Learning from replacements in a minibinder for phage shock protein A

The target is phage shock protein A from Microcystis.

Target sequence: MRDDLSNLRSSIIEVIALQKRAEQQYNQAQAEVLKWQERVKLALDKGDESLAQEANIKKKHHINTANIIKNQLEKLNIQVDKLKEKLPILERKINEKSIGSIDTIYRSAFERMEAKFMQSEASSQAIGELSPSDMERGFF

Starting binder sequence: SEKEEIKEAKEELEEAIKINKKLYSLLLQAAIESGDDDNAEALRKILKSIKKVIKYQEEALAAYAEEDEEEEEDEDDED

Modelled complex:
């Protein structure tokens, strides 16, 4: 409903989605490492050193990708835990800011309704309710 | 105290943003250096996810920066 009130929740949800995507990419990078490691072995068995070197370069690129993702997954896990722990505090602060603004508008509207209500009581008394002494004041 | 809890929560959000910006930079650099078309789409998806995380975290942090400045006027008087 209030998207600005949910930005912190959205950030946590997106970090969790990032964790899942990163785990998938880590597993894929590890599978690529094994694939290129096998290709290095096959090239060496055939005595093709140029092909072995090309395969080894690709293997090393996937190792580097896997290491980057693995190192950051631990930090993302800690990040999720810490943000979830702080979520109630930060949401309370956002809600107080929103409520304060809404409360000011609501208070002003309430004061206008109260004034109309008090004016309506006076008109009702003047028109037909009956306190004998109030009856005729005709406020116009 | 509630002020210390909010300050710590802001600091955790700032650290989270820093971590995710570093991840974005390192993965982008690795993707450019590898030139590996087979994994390019998957890496673009994860890079896009990281940018989205950073965006939401920065927007959440901005909501507290204005409030914290008011409280700092009361506490931060030594500098």

All structures and outcomes here come from computed models of the complex, not from measurements.

Problem: How does the starting binder fare with K45P and S49N, both in its second helix?

Solution: It ranks worse. Binder S49 originally hydrogen-bonds to target R21, which K45 only grazes. Asparagine changes the reach of that polar group and proline can distort a helix, but the variant cannot be placed reliably on the target, so the cause stays open. The starting design remains the incumbent, the best so far.

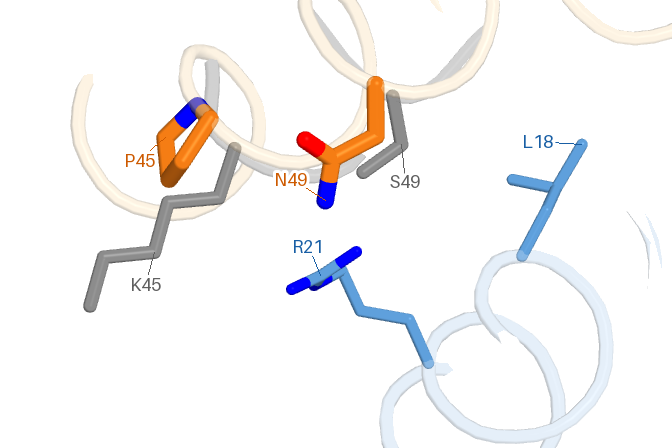
S49N and K45P overlaid on the earlier pose near target L18 and R21, with old side chains gray, new ones orange and target residues blue. These views use one predicted model apiece and draw its polar contacts as dashes; only those that persist from model to model count as bonds in the text.

Problem: What happens with E12R in the binder's first helix and E59D in its second?

Solution: The variant ranks worse and is dropped. Binder E12 lies against target K82, while E59 hardly reaches target N7. Arginine would bring a positive charge beside that lysine, a plausible penalty, although the new binding arrangement is too uncertain to confirm it.

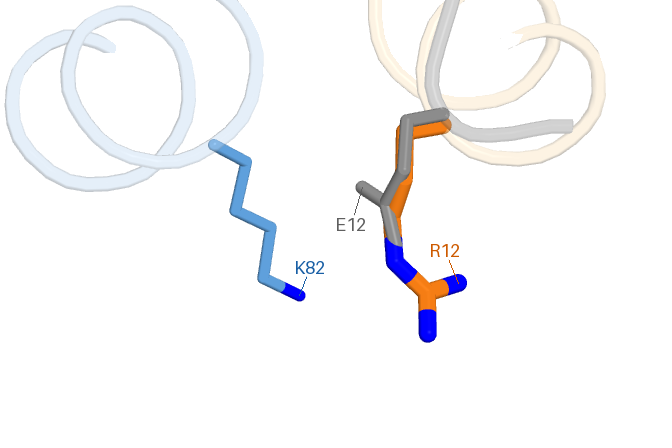
E12R overlaid on the earlier pose beside target K82.

Problem: Suppose E12R comes instead with L27P, further along the first helix. What then?

Solution: This pair ranks worse than the incumbent, with no dependable placement. Besides the possible repulsion from target K82, it removes a leucine resting on target I68. Proline lacks the backbone hydrogen-bond donor that a helix uses, so either replacement could be responsible.

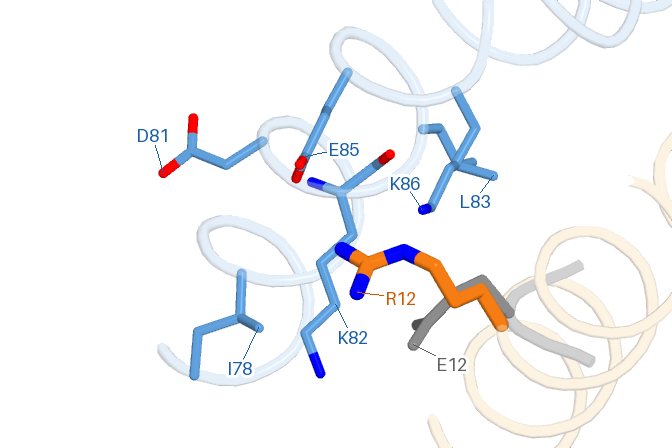
E12R overlaid on the earlier pose among target I78, D81, K82, L83, E85 and K86.

Problem: Where does a binder with L27F in the first helix and I46W and K52H in the second rank?

Solution: It ranks worse, and its docking is uncertain. In the incumbent, L27 meets target I68, I46 fits against target L18, A22 and Q25, and K52 forms a salt bridge with target E14. The aromatic rings may be too bulky for those sites, and a mostly neutral histidine is a poor substitute for lysine's charge.

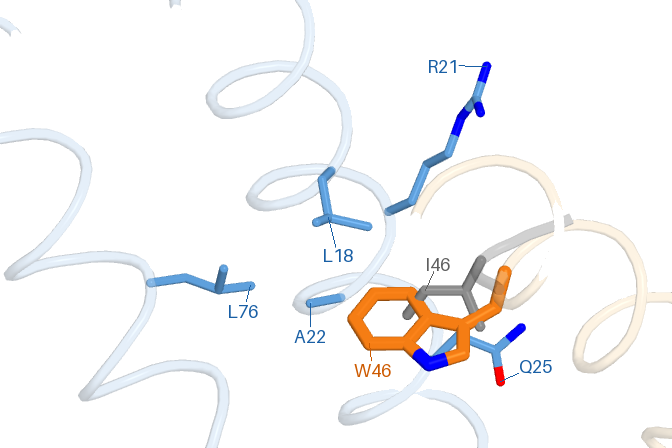
I46W with target L18, R21, A22, Q25 and L76.

Problem: What do the first-helix replacements E8A, A16K and L27D do together?

Solution: They leave the design ranking worse. Gone are the glutamate that pairs with target K86, the small alanine against target Q79 and the leucine on target I68. Putting charges at two nonpolar contact positions probably hurts, though there is no trustworthy complex in which to check.

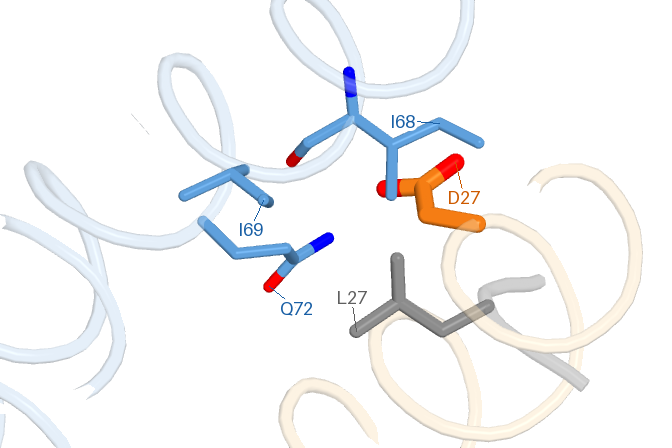
L27D overlaid on the earlier pose near target I68, I69 and Q72.

Problem: How about L13D, I19D and A30V, all in the first helix?

Solution: The ranking is worse, so the starting design stands. Binder I19 leans on target K75, whereas L13 only brushes target L83, and A30 target N64 and I68. The variant finds no convincing position, perhaps because two aspartates interrupt the helix's hydrophobic face. The valine's effect cannot be separated from theirs.

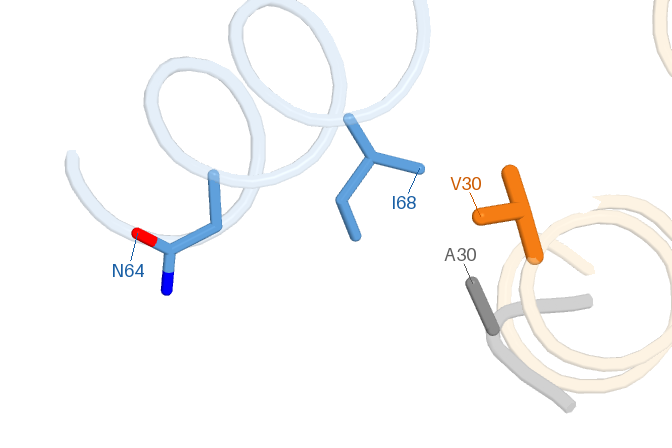
A30V with target N64 and I68.

Problem: What follows from E8W and A9I in the first helix, plus Y64W in the second?

Solution: The variant ranks about the same and is not kept. Binder W8 gives up the salt bridge to target K86, and I9 touches target L90 but no longer K86. Binder Y64 lies on target L90, K93 and I94 and hydrogen-bonds to the L90 backbone, whereas W64 contacts target D4 and L8 and hydrogen-bonds to D4. With binder E5 also gaining a salt bridge to target K93, gains and losses may cancel.

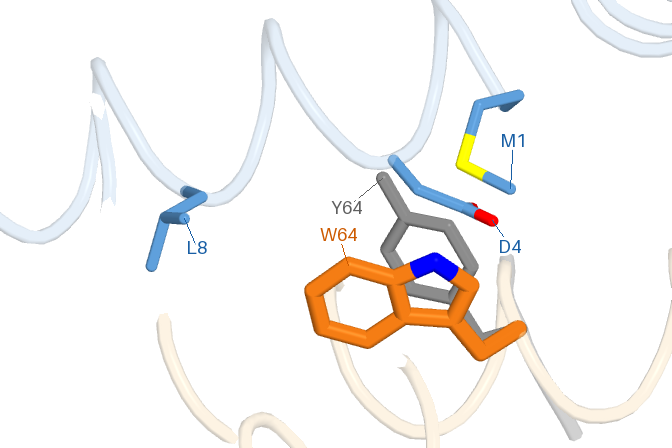
Y64W near target M1, D4 and L8, with the old binder overlaid on the new pose.

Problem: How does E2I in the first helix, combined with Y56T and E66K in the second, compare?

Solution: It ranks better, and all three replacements carry forward. Binder E2 sits near the like-charged target E96, while I2 settles against target M1, K93 and I94. Trading repulsion for nonpolar contact is a likely benefit, though it is not tested alone. Binder T56 keeps the tyrosine's contacts with target S10, S11 and E14, and position 66 has no steady partner before or after. Nearby, binder E5 gains a salt bridge to target K86, while I6 and A9 lose some packing.

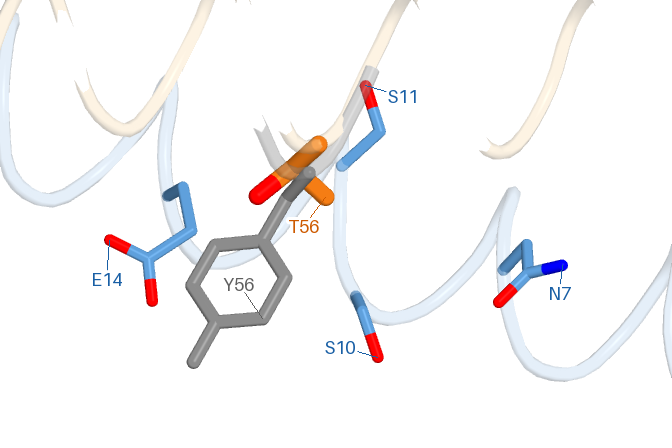
Y56T near target N7, S10, S11 and E14, with the old binder overlaid on the new pose.

Problem: What is the effect of A16V, midway along the first helix, with E70K, late in the second?

Solution: The variant ranks far better and becomes the incumbent. Binder V16 keeps alanine's contact with target Q79 and also reaches target V15, suggesting that a slightly larger hydrophobic group fills a gap. Position 70 makes no lasting contact, but reversing a charge in the binder's acidic end could contribute too. Elsewhere, binder Q57 meets target V15 and binder E5 pairs with target K93, while binder K52 loses its bridge to target E14.

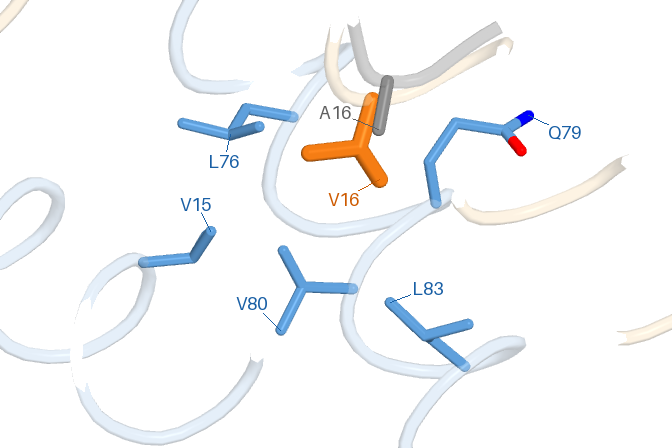
A16V with target V15, L76, Q79, V80 and L83.

Problem: What comes of A9E and S34N, toward opposite ends of the first helix?

Solution: This variant ranks far worse, with no reliable binding arrangement. Binder A9 sits against target K86, and S34 just skims target H61. Glutamate might seem a natural partner for that lysine, but the site is also lined with target leucines, where a partly buried charge could be costly.

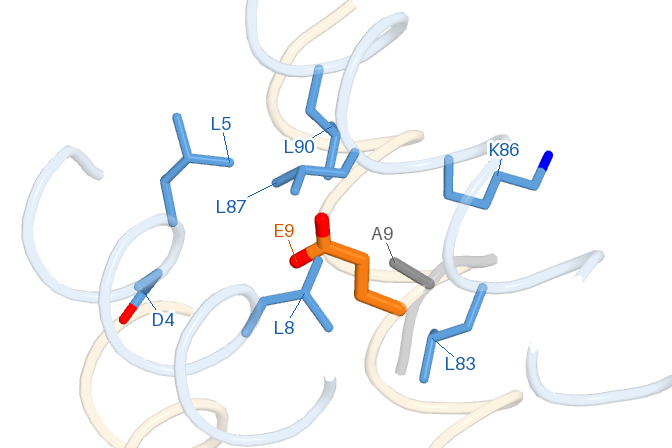
A9E overlaid on the earlier pose among target D4, L5, L8, L83, K86, L87 and L90.

Problem: How does the binder respond to S1W at its tip, L23Q in the first helix and Q57L in the second?

Solution: It ranks far worse. Binder W1 finds no stable partner, Q23 still touches target Q72 as the leucine does, and L57 loses glutamine's contact with target V15, merely grazing target S11. The whole binder shifts, and its E5 loses the salt bridge to target K86. Making a side chain more hydrophobic evidently need not improve its packing.

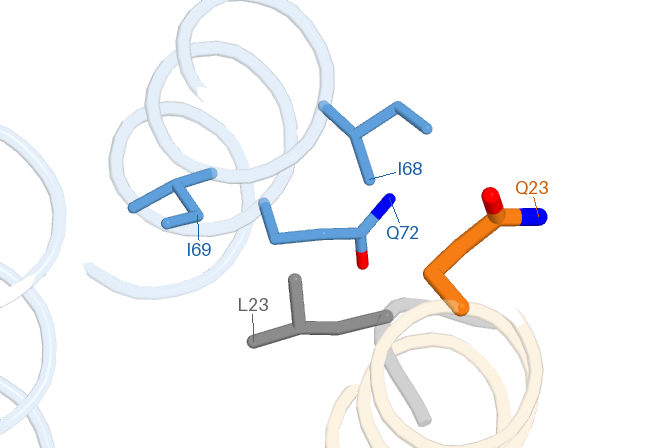
L23Q with target I68, I69 and Q72.

Problem: Where do A9H and L13I, a turn apart in the first helix, leave the design?

Solution: It ranks far worse, despite several new contacts. Binder H9 touches target L8, K86 and L90 and hydrogen-bonds to the K86 backbone, while position 13 switches from target L83 to L8. However, binder E5 loses its bridge to target K86 and its contact with target I89. Histidine may disturb this neighborhood, but the contacts do not fully explain so large a drop.

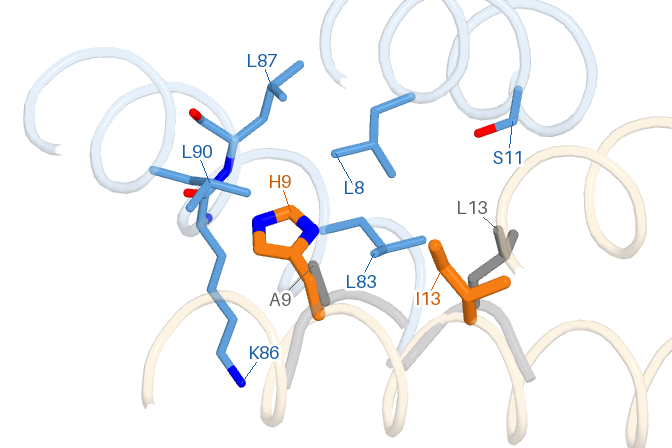
A9H and L13I with target L8, S11, L83, K86, L87 and L90.

Problem: What if the binder takes E5W in the first helix and N39T in the second?

Solution: The result ranks far worse and cannot be docked with confidence. Binder E5 bridges to target K86 and K93 while lying along I89 and L90, and binder N39 hydrogen-bonds to target H62. Tryptophan cannot form salt bridges and threonine has a shorter reach, so the variant may lose anchors at both ends of the interface.

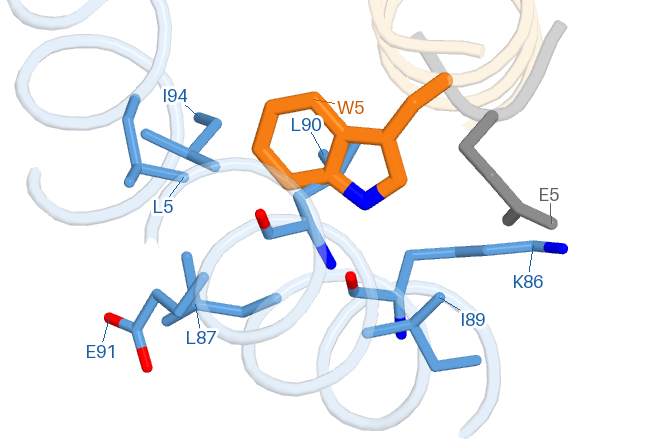
E5W overlaid on the earlier pose among target L5, K86, L87, I89, L90, E91 and I94.

Problem: How do I19L, L23E and S34A in the first helix affect the ranking?

Solution: They make it worse. Binder E23 leaves target Q72 for a salt bridge with target K75, but L19 loses isoleucine's hold on target K75, L76 and Q79, and A34 loses the faint touch on target H61. The binder moves, and its E5 no longer pairs with target K86. The new polar contacts apparently do not repay these losses.

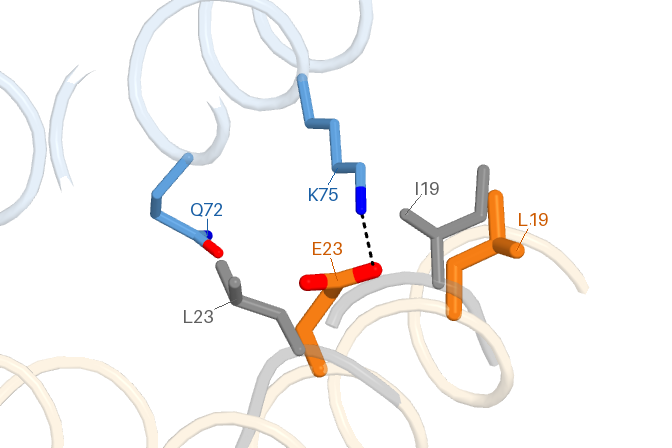
L23E and I19L near target Q72 and K75, with the old binder overlaid on the new pose.

Problem: What should we expect from E15H and E33L, both in the first helix?

Solution: The variant ranks far worse, leaving the incumbent in place. Binder E15 rests on target Q79, and E33 is only marginally in contact with target H61. Both replacements remove negative charge, but with the new complex so uncertain, these modest contacts leave the size of the effect unexplained.

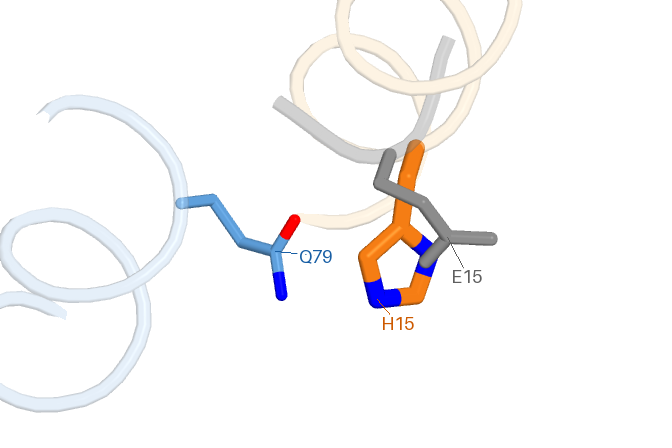
E15H overlaid on the earlier pose beside target Q79.

Problem: How does a variant with L13I and S34H in the first helix and Y64N in the second fare?

Solution: It ranks better and takes over as the incumbent. Binder I13 keeps leucine's contact with target L83 and adds target L8 and I12, a good match for a branched hydrophobic side chain. Binder H34 lies against target H61 and H62, where serine scarcely reaches H61. Binder Y64 by now rests on target D4, and N64 keeps that contact while adding target L8 and a hydrogen bond to the D4 backbone. Any of the three may help. Since L13I is compatible with a gain here, A9H becomes the likelier cause of their earlier joint decline.

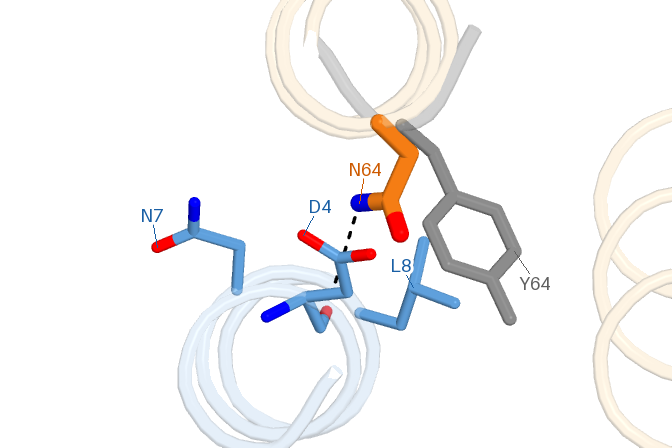
Y64N with target D4, N7 and L8.

Problem: What happens with K45P and A63I in the second helix?

Solution: The ranking is essentially unchanged, and the incumbent stays. Position 45 has no consistent target contact as lysine or proline. Binder I63 meets target D4, where alanine only brushes target N7, and binder L43 picks up target Q25, without evident net benefit. Proline's tolerance here casts suspicion on S49N in the first variant, although the surrounding sequence differs.

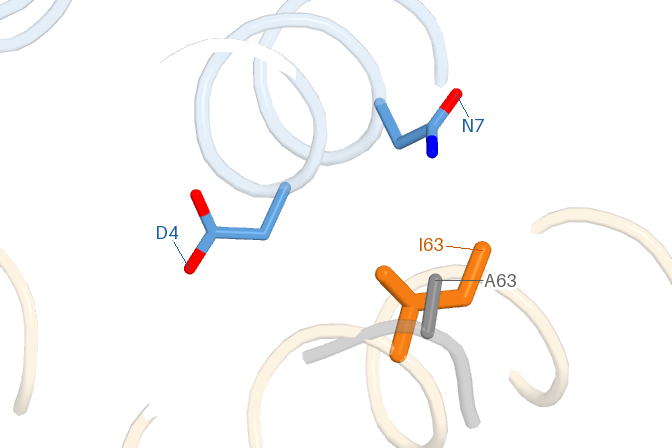
A63I with target D4 and N7.

The best design overall carries E2I, L13I, A16V, S34H, Y56T, Y64N, E66K and E70K. It ranks far better than the start, and its interface is predicted with confidence.

Final binder sequence: SIKEEIKEAKEEIEEVIKINKKLYSLLLQAAIEHGDDDNAEALRKILKSIKKVIKTQEEALAANAKEDEKEEEDEDDED

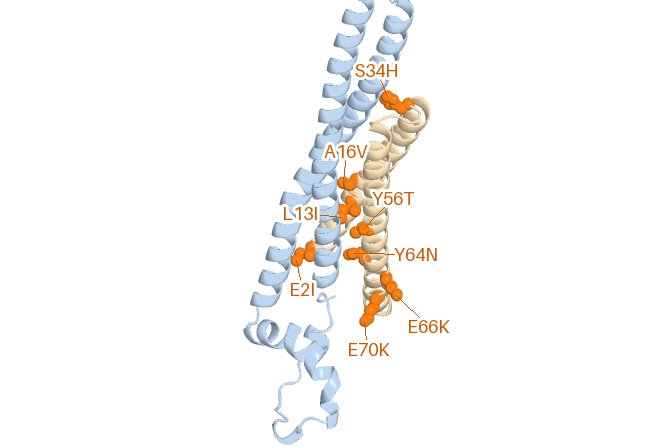
The final complex, with the target pale blue, the binder pale orange and side chains that differ from the start shown as orange spheres.

The predictions favor a stripe of medium-sized aliphatic side chains along the binder's first helix: I2 on target K93 and I94, I13 on target L8, I12 and L83, V16 on target V15, L76 and Q79, and I19, L23, L26 and L27 along the target stretch from I68 to L76. The second helix adds I46, I50 and V53 around target V15, L18 and A22, with Q57 also on target V15.

Around this core, the models favor binder glutamates at 5, 8 and 12 facing target K86 and K93, binder H34 and N39 at the target's H61 and H62, and a hydrogen-bonding side chain at binder position 64 near target D4. Binder E67, D68 and E71 remain close to that same aspartate, a possible repulsion left untested.

Because replacements always come in groups, the warnings are inferences. The predictions disfavor losing glutamate at binder position 5, arginine at 12, glutamate or histidine at 9, charged side chains along the hydrophobic stripe, proline at 27, and large rings at 27 and 46 together.